User: An exposed tyrosine, neighbored by arginines and lysines, marks the site this antibody Fv covers on a helix-turn-helix domain-containing protein from Thomasclavelia.

The target sequence is: MCLKINIAKIRYDKNISIRKLSLLSGVSKTAINDIENGKRYPNIKHLHDIAKALNIHISDLYDSPYK

The starting Fv is: VH: EVKLVESGGGVVQPGGSRKLSCAASGFTFKNYVMAWVRQAPGKGPEWVTFIMFDGTIKYYADTVTGRFTISRENAKNTLHLEMSSLRSEDTAMYYCTRDLLGQSVKNLESVWGAGTTVTVSS VL: DIVLTQSPASLAVSLGQRATISCRASESVTDNGRSFLQWFQQKPGQPPRLLIHGGSNLASGVPARFSGSGSGTDFSLNIHPVEEDDFAMYFCQQNFILPDTFGGGTKLEIK

In silico complex, binder last:
Amino acid sequence: MCLKINIAKIRYDKNISIRKLSLLSGVSKTAINDIENGKRYPNIKHLHDIAKALNIHISDLYDSPYK
Amino acid sequence: EVKLVESGGGVVQPGGSRKLSCAASGFTFKNYVMAWVRQAPGKGPEWVTFIMFDGTIKYYADTVTGRFTISRENAKNTLHLEMSSLRSEDTAMYYCTRDLLGQSVKNLESVWGAGTTVTVSS
Amino acid sequence: DIVLTQSPASLAVSLGQRATISCRASESVTDNGRSFLQWFQQKPGQPPRLLIHGGSNLASGVPARFSGSGSGTDFSLNIHPVEEDDFAMYFCQQNFILPDTFGGGTKLEIK
């Protein structure tokens, strides 16, 4: 099992559009889109800012066998 | 029961100030995005501002930016709206709302108070 | 800002008939098949009541005679059969981008 990014799933479950998440987190819409589509891995600052905007623990944004 | 009660409305002169408050009960206040929505007589609702969970992220409609300040006291389950430089177009019923933002789509609840009226007399 | 244009502004409908209210957004409010569009009902002296969320999902406690459809920029609220309790103002609302915006409203009246 590989690293899985759960940003899209969580923001849909929380009724948050990609445009709102970008505005609330300060992470660009393009970066969020690329991360959600597997074109780019997030850095720790991306995860921190997104977790704050979603009001969740940073570790909820991803799944890994090494957590 | 989930309940929102606004207070602080009244009549104010143009250029004046007013502070609205909203007492929340029946839910874990800090877990919800809170907002102010206003409605002028005979018109549709207008979103004014919201404040995120811990109060560090806020957004304002362009029509009120620089004049209104939203805040929350999570320890007291209270939402506030400080209004300054009031204009006749700010005359409306002001609703405290529990916003849909950040709620689970399986359990969405739109909660509104009964509102408090602000009248800016010319 | 996303402008929501409702039509008609006023609609007269006989009891038992169908009422259809339209909402058009100035840009899409749909993201990967998920719509960020609500319908509210408002009676005089009361705050708005949520009827439909996400374009087509019935809110808790709302009768099944209310339904929502559409995606992208075009959405509809359908009421069938219209009952006496349904004569009110109706507003669409988008929460896709800030600021959240509401339509101008549609008044449903007895014909």

How do they fit together?

Advisor: All structures and binding outcomes here are computed, and none is measured. Numbering runs sequentially along each chain, without an antibody scheme. The light chain surrounds that tyrosine, target Tyr12, and forms salt bridges with target Arg11, Arg19 and Lys20. The heavy chain hydrogen-bonds to the backbone of target Asp13 and Lys14 and covers target Ile16, Leu23 and Leu24.

User: What does light-chain D31F/N95W do?

Advisor: Light-chain Asp31, in CDR-L1, forms a salt bridge with target Arg11 and both hydrogen-bonds to and rests against Tyr12. Light-chain Asn95, in CDR-L3, bonds through its backbone to target Lys20. Predicted affinity decreases sharply, so the starting design stays. No reliable bound arrangement emerges, leaving the new contacts unknown. Bulky aromatics may fit these polar surroundings poorly, but this variant cannot separate the two effects.

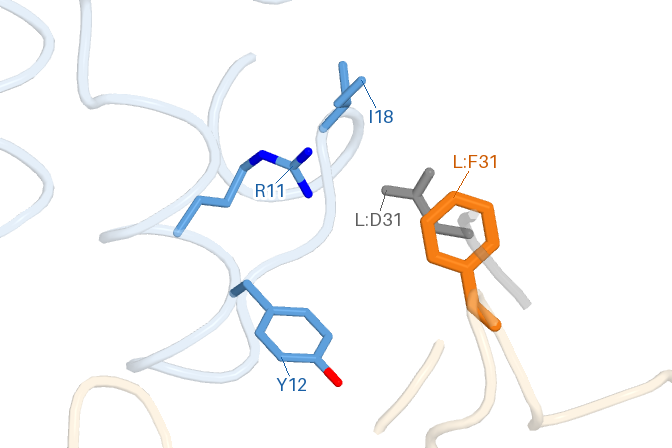
Light-chain D31F is shown with the old side chain in gray, the new one in orange, and target Arg11, Tyr12 and Ile18 in blue. The close-ups each come from a single predicted structure, whose polar contacts are dashed; the description keeps to bonds found in a majority of the models.

User: What about light-chain I97D?

Advisor: Light-chain Ile97, in CDR-L3, lies against target Arg19. With aspartate, predicted affinity increases, and this becomes the best design so far. Asp97 keeps the packing and adds a salt bridge to Arg19. The likely benefit is a negative charge beside the arginine's positive tip, which isoleucine cannot complement.

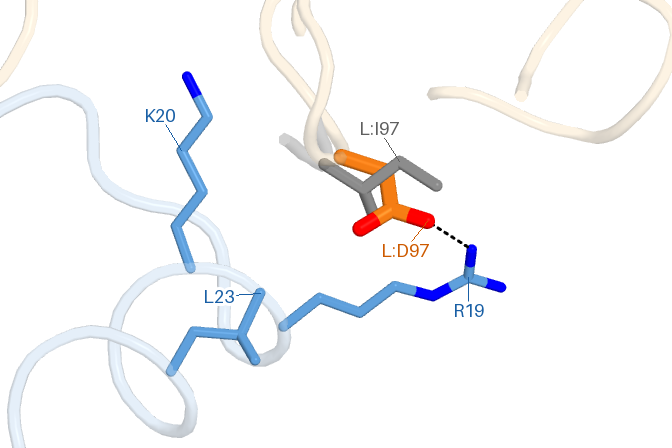
Light-chain I97D appears with target Arg19, Lys20 and Leu23.

User: And heavy-chain V105Y on that design?

Advisor: Heavy-chain Val105, in CDR-H3, shares a backbone hydrogen bond with target Asp13 and nestles against Asp13 and Asn15. Predicted affinity holds about level, so valine stays. Tyrosine retains the bond but loses the packing, suggesting that the backbone matters more here than the side chain.

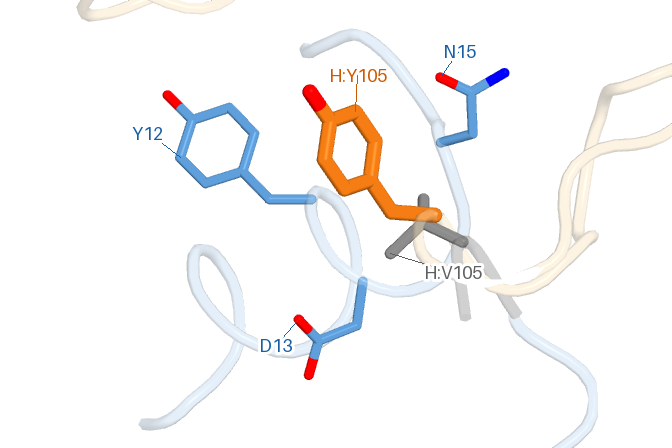
Heavy-chain V105Y is shown near target Tyr12, Asp13 and Asn15.

User: How does heavy-chain T28S fare?

Advisor: Heavy-chain Thr28, in CDR-H1, has no lasting contact with the target. Predicted affinity is essentially unchanged, and the mutation is dropped. Serine likewise fails to engage the target. Elsewhere, heavy-chain Thr56 gains a hydrogen bond to target Lys52, without evident benefit.

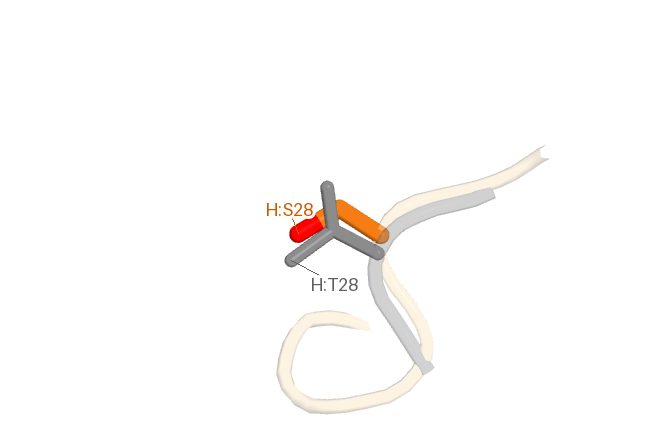
Heavy-chain T28S is shown with no target residue near enough to draw.

User: What happens with heavy-chain S104H?

Advisor: Heavy-chain Ser104, in CDR-H3, just grazes target Asp13. The variant has about the same predicted affinity and is set aside. Histidine rests more fully against Asp13, but extra contact there apparently adds little.

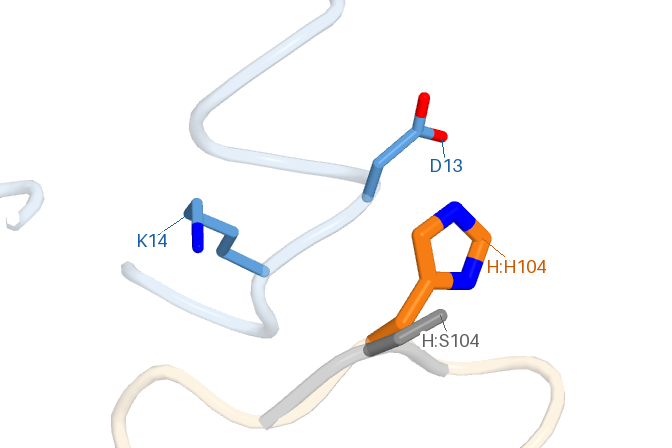
Heavy-chain S104H appears beside target Asp13 and Lys14.

User: And heavy-chain F53Y/T56A?

Advisor: Both sit in CDR-H2, where Phe53 leans on target Asn55 and Thr56 brushes target Lys52. Predicted affinity hardly moves, and neither mutation is kept. Tyr53 preserves the Asn55 contact, while Ala56 has no consistent partner. Plausibly one ring substitutes for the other and the threonine contributes little.

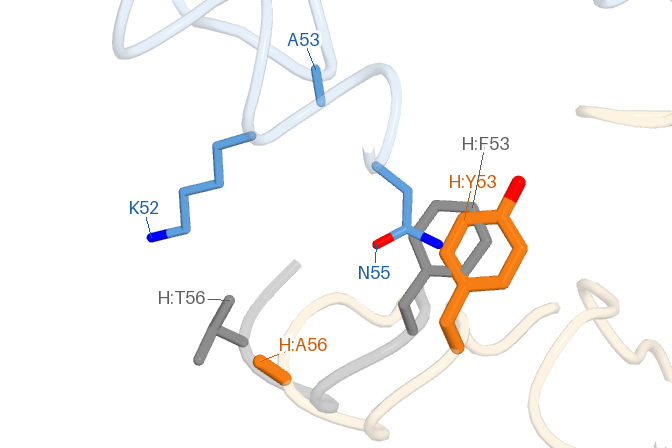
Heavy-chain F53Y/T56A is shown with target Lys52, Ala53 and Asn55.

User: What comes of heavy-chain N31Q/S104A?

Advisor: Heavy-chain Asn31, in CDR-H1, makes no persistent target contact, and heavy-chain Ser104 skims target Asp13. Predicted affinity stays similar, so the pair is left out. Gln31 remains unengaged and Ala104 still skims Asp13, consistent with both positions being peripheral.

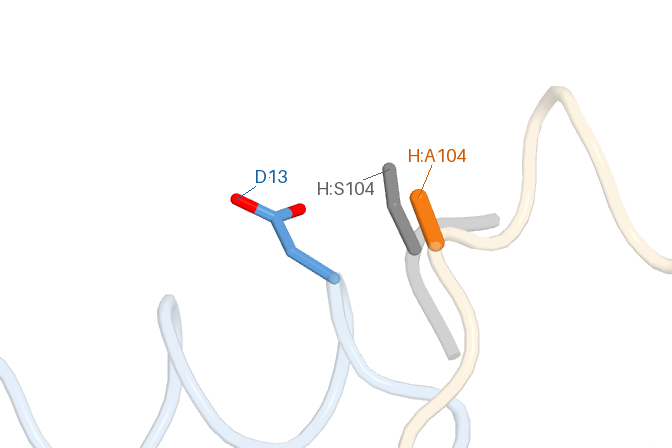
Heavy-chain S104A appears next to target Asp13.

User: How about light-chain D31Y?

Advisor: In the best design so far, light-chain Asp31 pairs its charge with target Arg11. There is a large decrease in predicted affinity, and aspartate stays. Tyrosine lies against target Tyr12 and Ile18, and heavy-chain Thr56 picks up its hydrogen bond to target Lys52, but the Arg11 salt bridge is gone. Both variants with a ring at this position fare much worse, suggesting that aromatic packing cannot replace a small acidic side chain here.

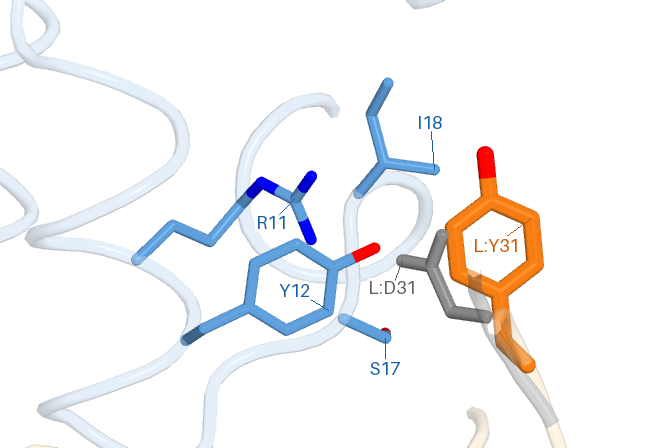
Light-chain D31Y is shown among target Arg11, Tyr12, Ser17 and Ile18.

User: What does light-chain F96Q change?

Advisor: Light-chain Phe96, in CDR-L3, contacts target Ser17 and Arg19, and its backbone hydrogen-bonds to Ser17. Predicted affinity is roughly unaltered, so phenylalanine remains. Glutamine keeps the bond and the Arg19 contact while losing the packing against Ser17, so the ring seems dispensable.

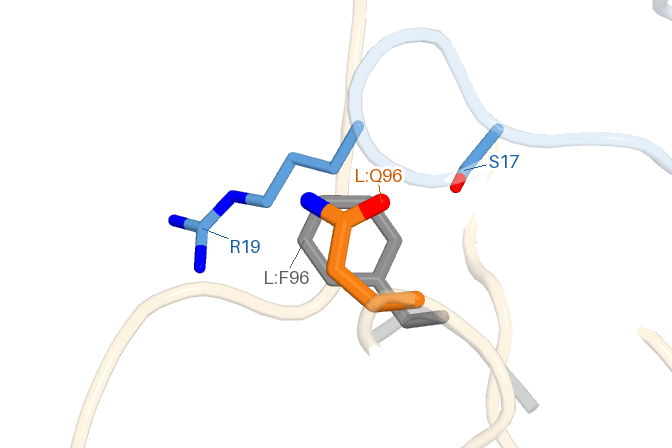
Light-chain F96Q appears with target Ser17 and Arg19.

User: And heavy-chain Y59A?

Advisor: Heavy-chain Tyr59, in CDR-H2, sits against target Leu23 and hydrogen-bonds to its backbone. Little happens to predicted affinity, and the mutation is not adopted. Alanine loses both interactions, and the contacts do not explain why that costs so little.

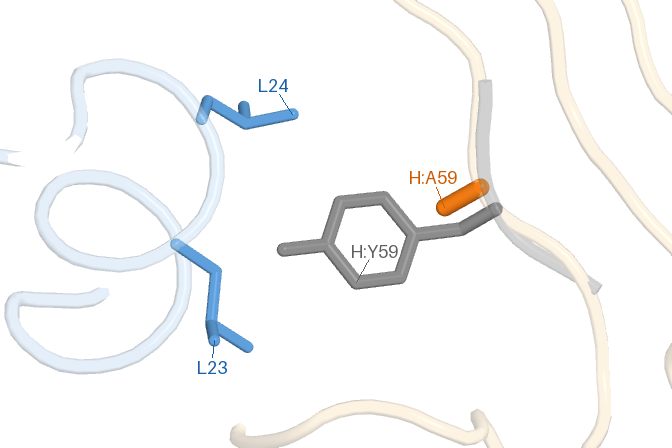
Heavy-chain Y59A is shown near target Leu23 and Leu24.

User: What about heavy-chain L108I?

Advisor: Heavy-chain Leu108, in CDR-H3, only just reaches target Asn15 in this design. Predicted affinity remains about even, so leucine stays. Isoleucine fits more closely against Asn15, but a nonpolar contact with a polar residue probably offers little.

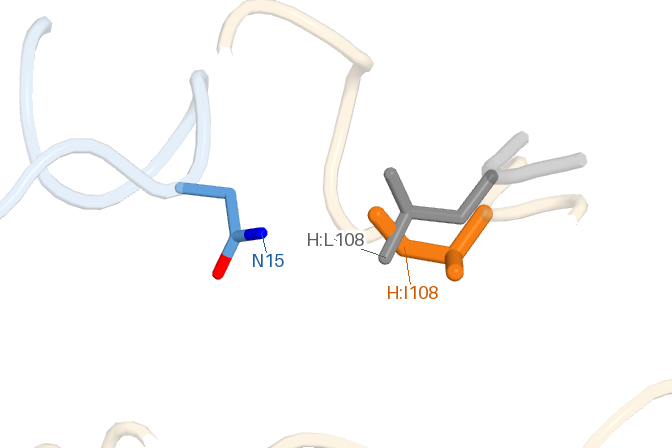
Heavy-chain L108I appears beside target Asn15.

User: How does heavy-chain T56S/Q103V turn out?

Advisor: Heavy-chain Thr56 brushes target Lys52, while heavy-chain Gln103, in CDR-H3, lightly touches target Asp13, Lys14 and Asn15. Predicted affinity increases, and both mutations join light-chain I97D in the best design so far. Ser56 has no stable contact and Val103 touches the same residues just as lightly, so the contacts do not explain the gain. A branched valine might steady the loop, but neither mutation can be credited alone.

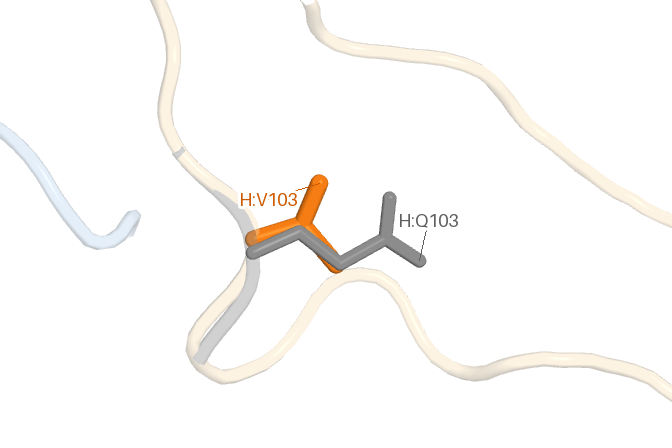
Heavy-chain Q103V is shown with no target residue close enough to include.

User: What happens with heavy-chain L101F?

Advisor: Heavy-chain Leu101, in CDR-H3, rests on target Ile16. Phenylalanine brings an increase in predicted affinity and is carried forward. It keeps Ile16, as well as the leucine's contact with target Leu24, and also reaches target Lys20. Heavy-chain Met52 gains contact with target Ala53 too. The larger ring probably fills this hydrophobic patch better, with the lysine's hydrocarbon stem possibly forming one wall.

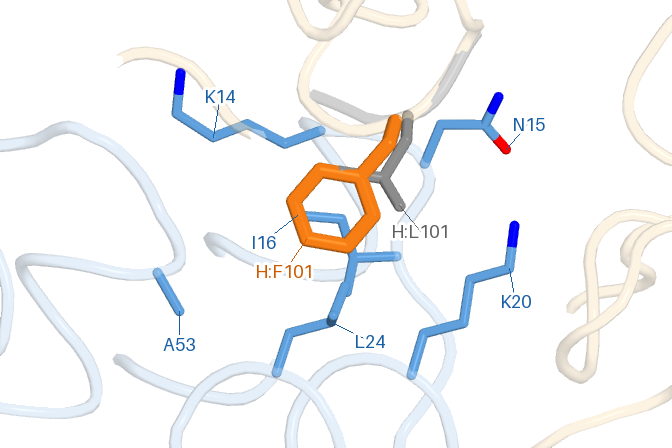
Heavy-chain L101F is shown among target residues including Ile16, Lys20, Leu24 and Ala53.

User: And heavy-chain L108I in this background?

Advisor: Heavy-chain Leu108 now lies against target Asn15. Predicted affinity again shows no real change, and leucine is retained. This time isoleucine makes the looser contact, which suggests that the closeness of this packing matters little.

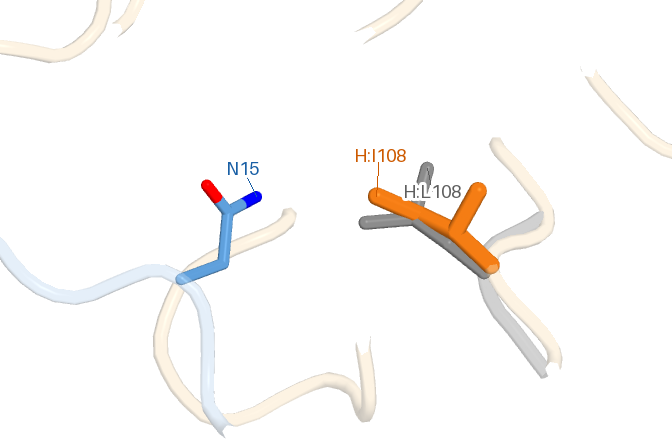
Heavy-chain L108I is drawn with target Asn15.

User: What does heavy-chain I57Q do?

Advisor: Heavy-chain Ile57, in CDR-H2, presses against target Leu24. Predicted affinity is about the same, so isoleucine stays. Glutamine hydrogen-bonds to the Leu24 backbone instead, heavy-chain Tyr59 gains contact with Leu24, and heavy-chain Met52 loses target Ala53. These gains and losses may cancel.

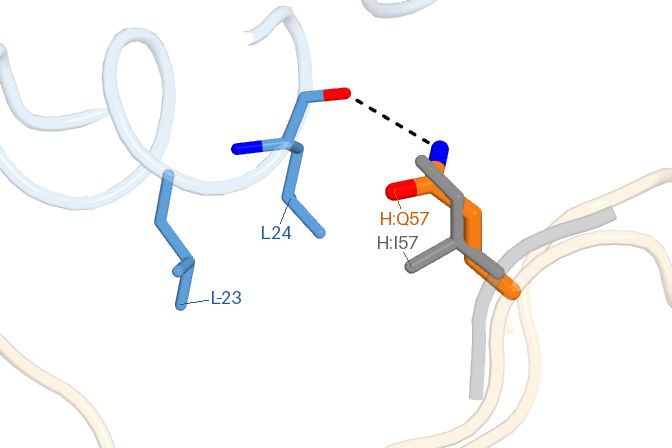
Heavy-chain I57Q appears near target Leu23 and Leu24.

User: Which design is best overall?

Advisor: It combines light-chain I97D with heavy-chain T56S/L101F/Q103V. Predicted affinity increases greatly over the start, and the interface is modelled with confidence.

Its sequence is: VH: EVKLVESGGGVVQPGGSRKLSCAASGFTFKNYVMAWVRQAPGKGPEWVTFIMFDGSIKYYADTVTGRFTISRENAKNTLHLEMSSLRSEDTAMYYCTRDLFGVSVKNLESVWGAGTTVTVSS VL: DIVLTQSPASLAVSLGQRATISCRASESVTDNGRSFLQWFQQKPGQPPRLLIHGGSNLASGVPARFSGSGSGTDFSLNIHPVEEDDFAMYFCQQNFDLPDTFGGGTKLEIK

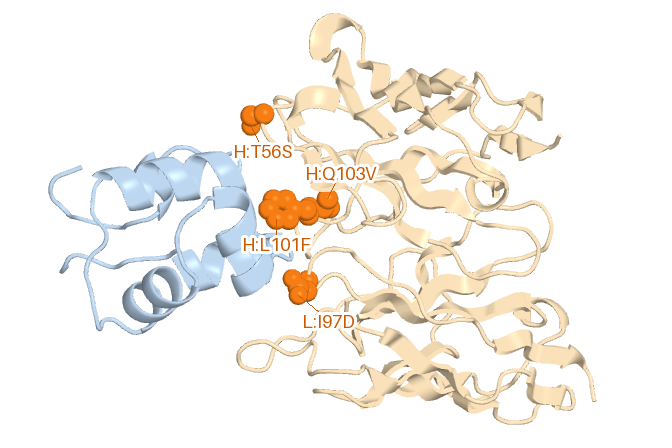
The whole final complex shows the target in pale blue, the binder in pale orange, and side chains that differ from the start as orange spheres.

User: What does this target want from a binder?

Advisor: The predictions favor acidic light-chain residues facing the target's positive charges: Asp31 for target Arg11, Glu27 and Asp97 for target Arg19, and Asp100 for target Lys20. Of these, only positions 31 and 97 are probed by mutation. They also favor a large hydrophobic side chain at heavy-chain 101, where phenylalanine spans target Ile16, Lys20 and Leu24.

Around these, the backbones of heavy-chain Gly102, Val103 and Val105 hold target Asp13 and Lys14, and light-chain Phe36 covers target Tyr12 and the nearby loop. Heavy-chain Ser56 and Val103 are favored as a pair, for unclear reasons. The substitutions tried at heavy-chain 28, 31, 53, 57, 59, 104, 105 and 108 and at light-chain 96 make little difference. The change to avoid, on these predictions, is trading light-chain Asp31 for a bulky aromatic.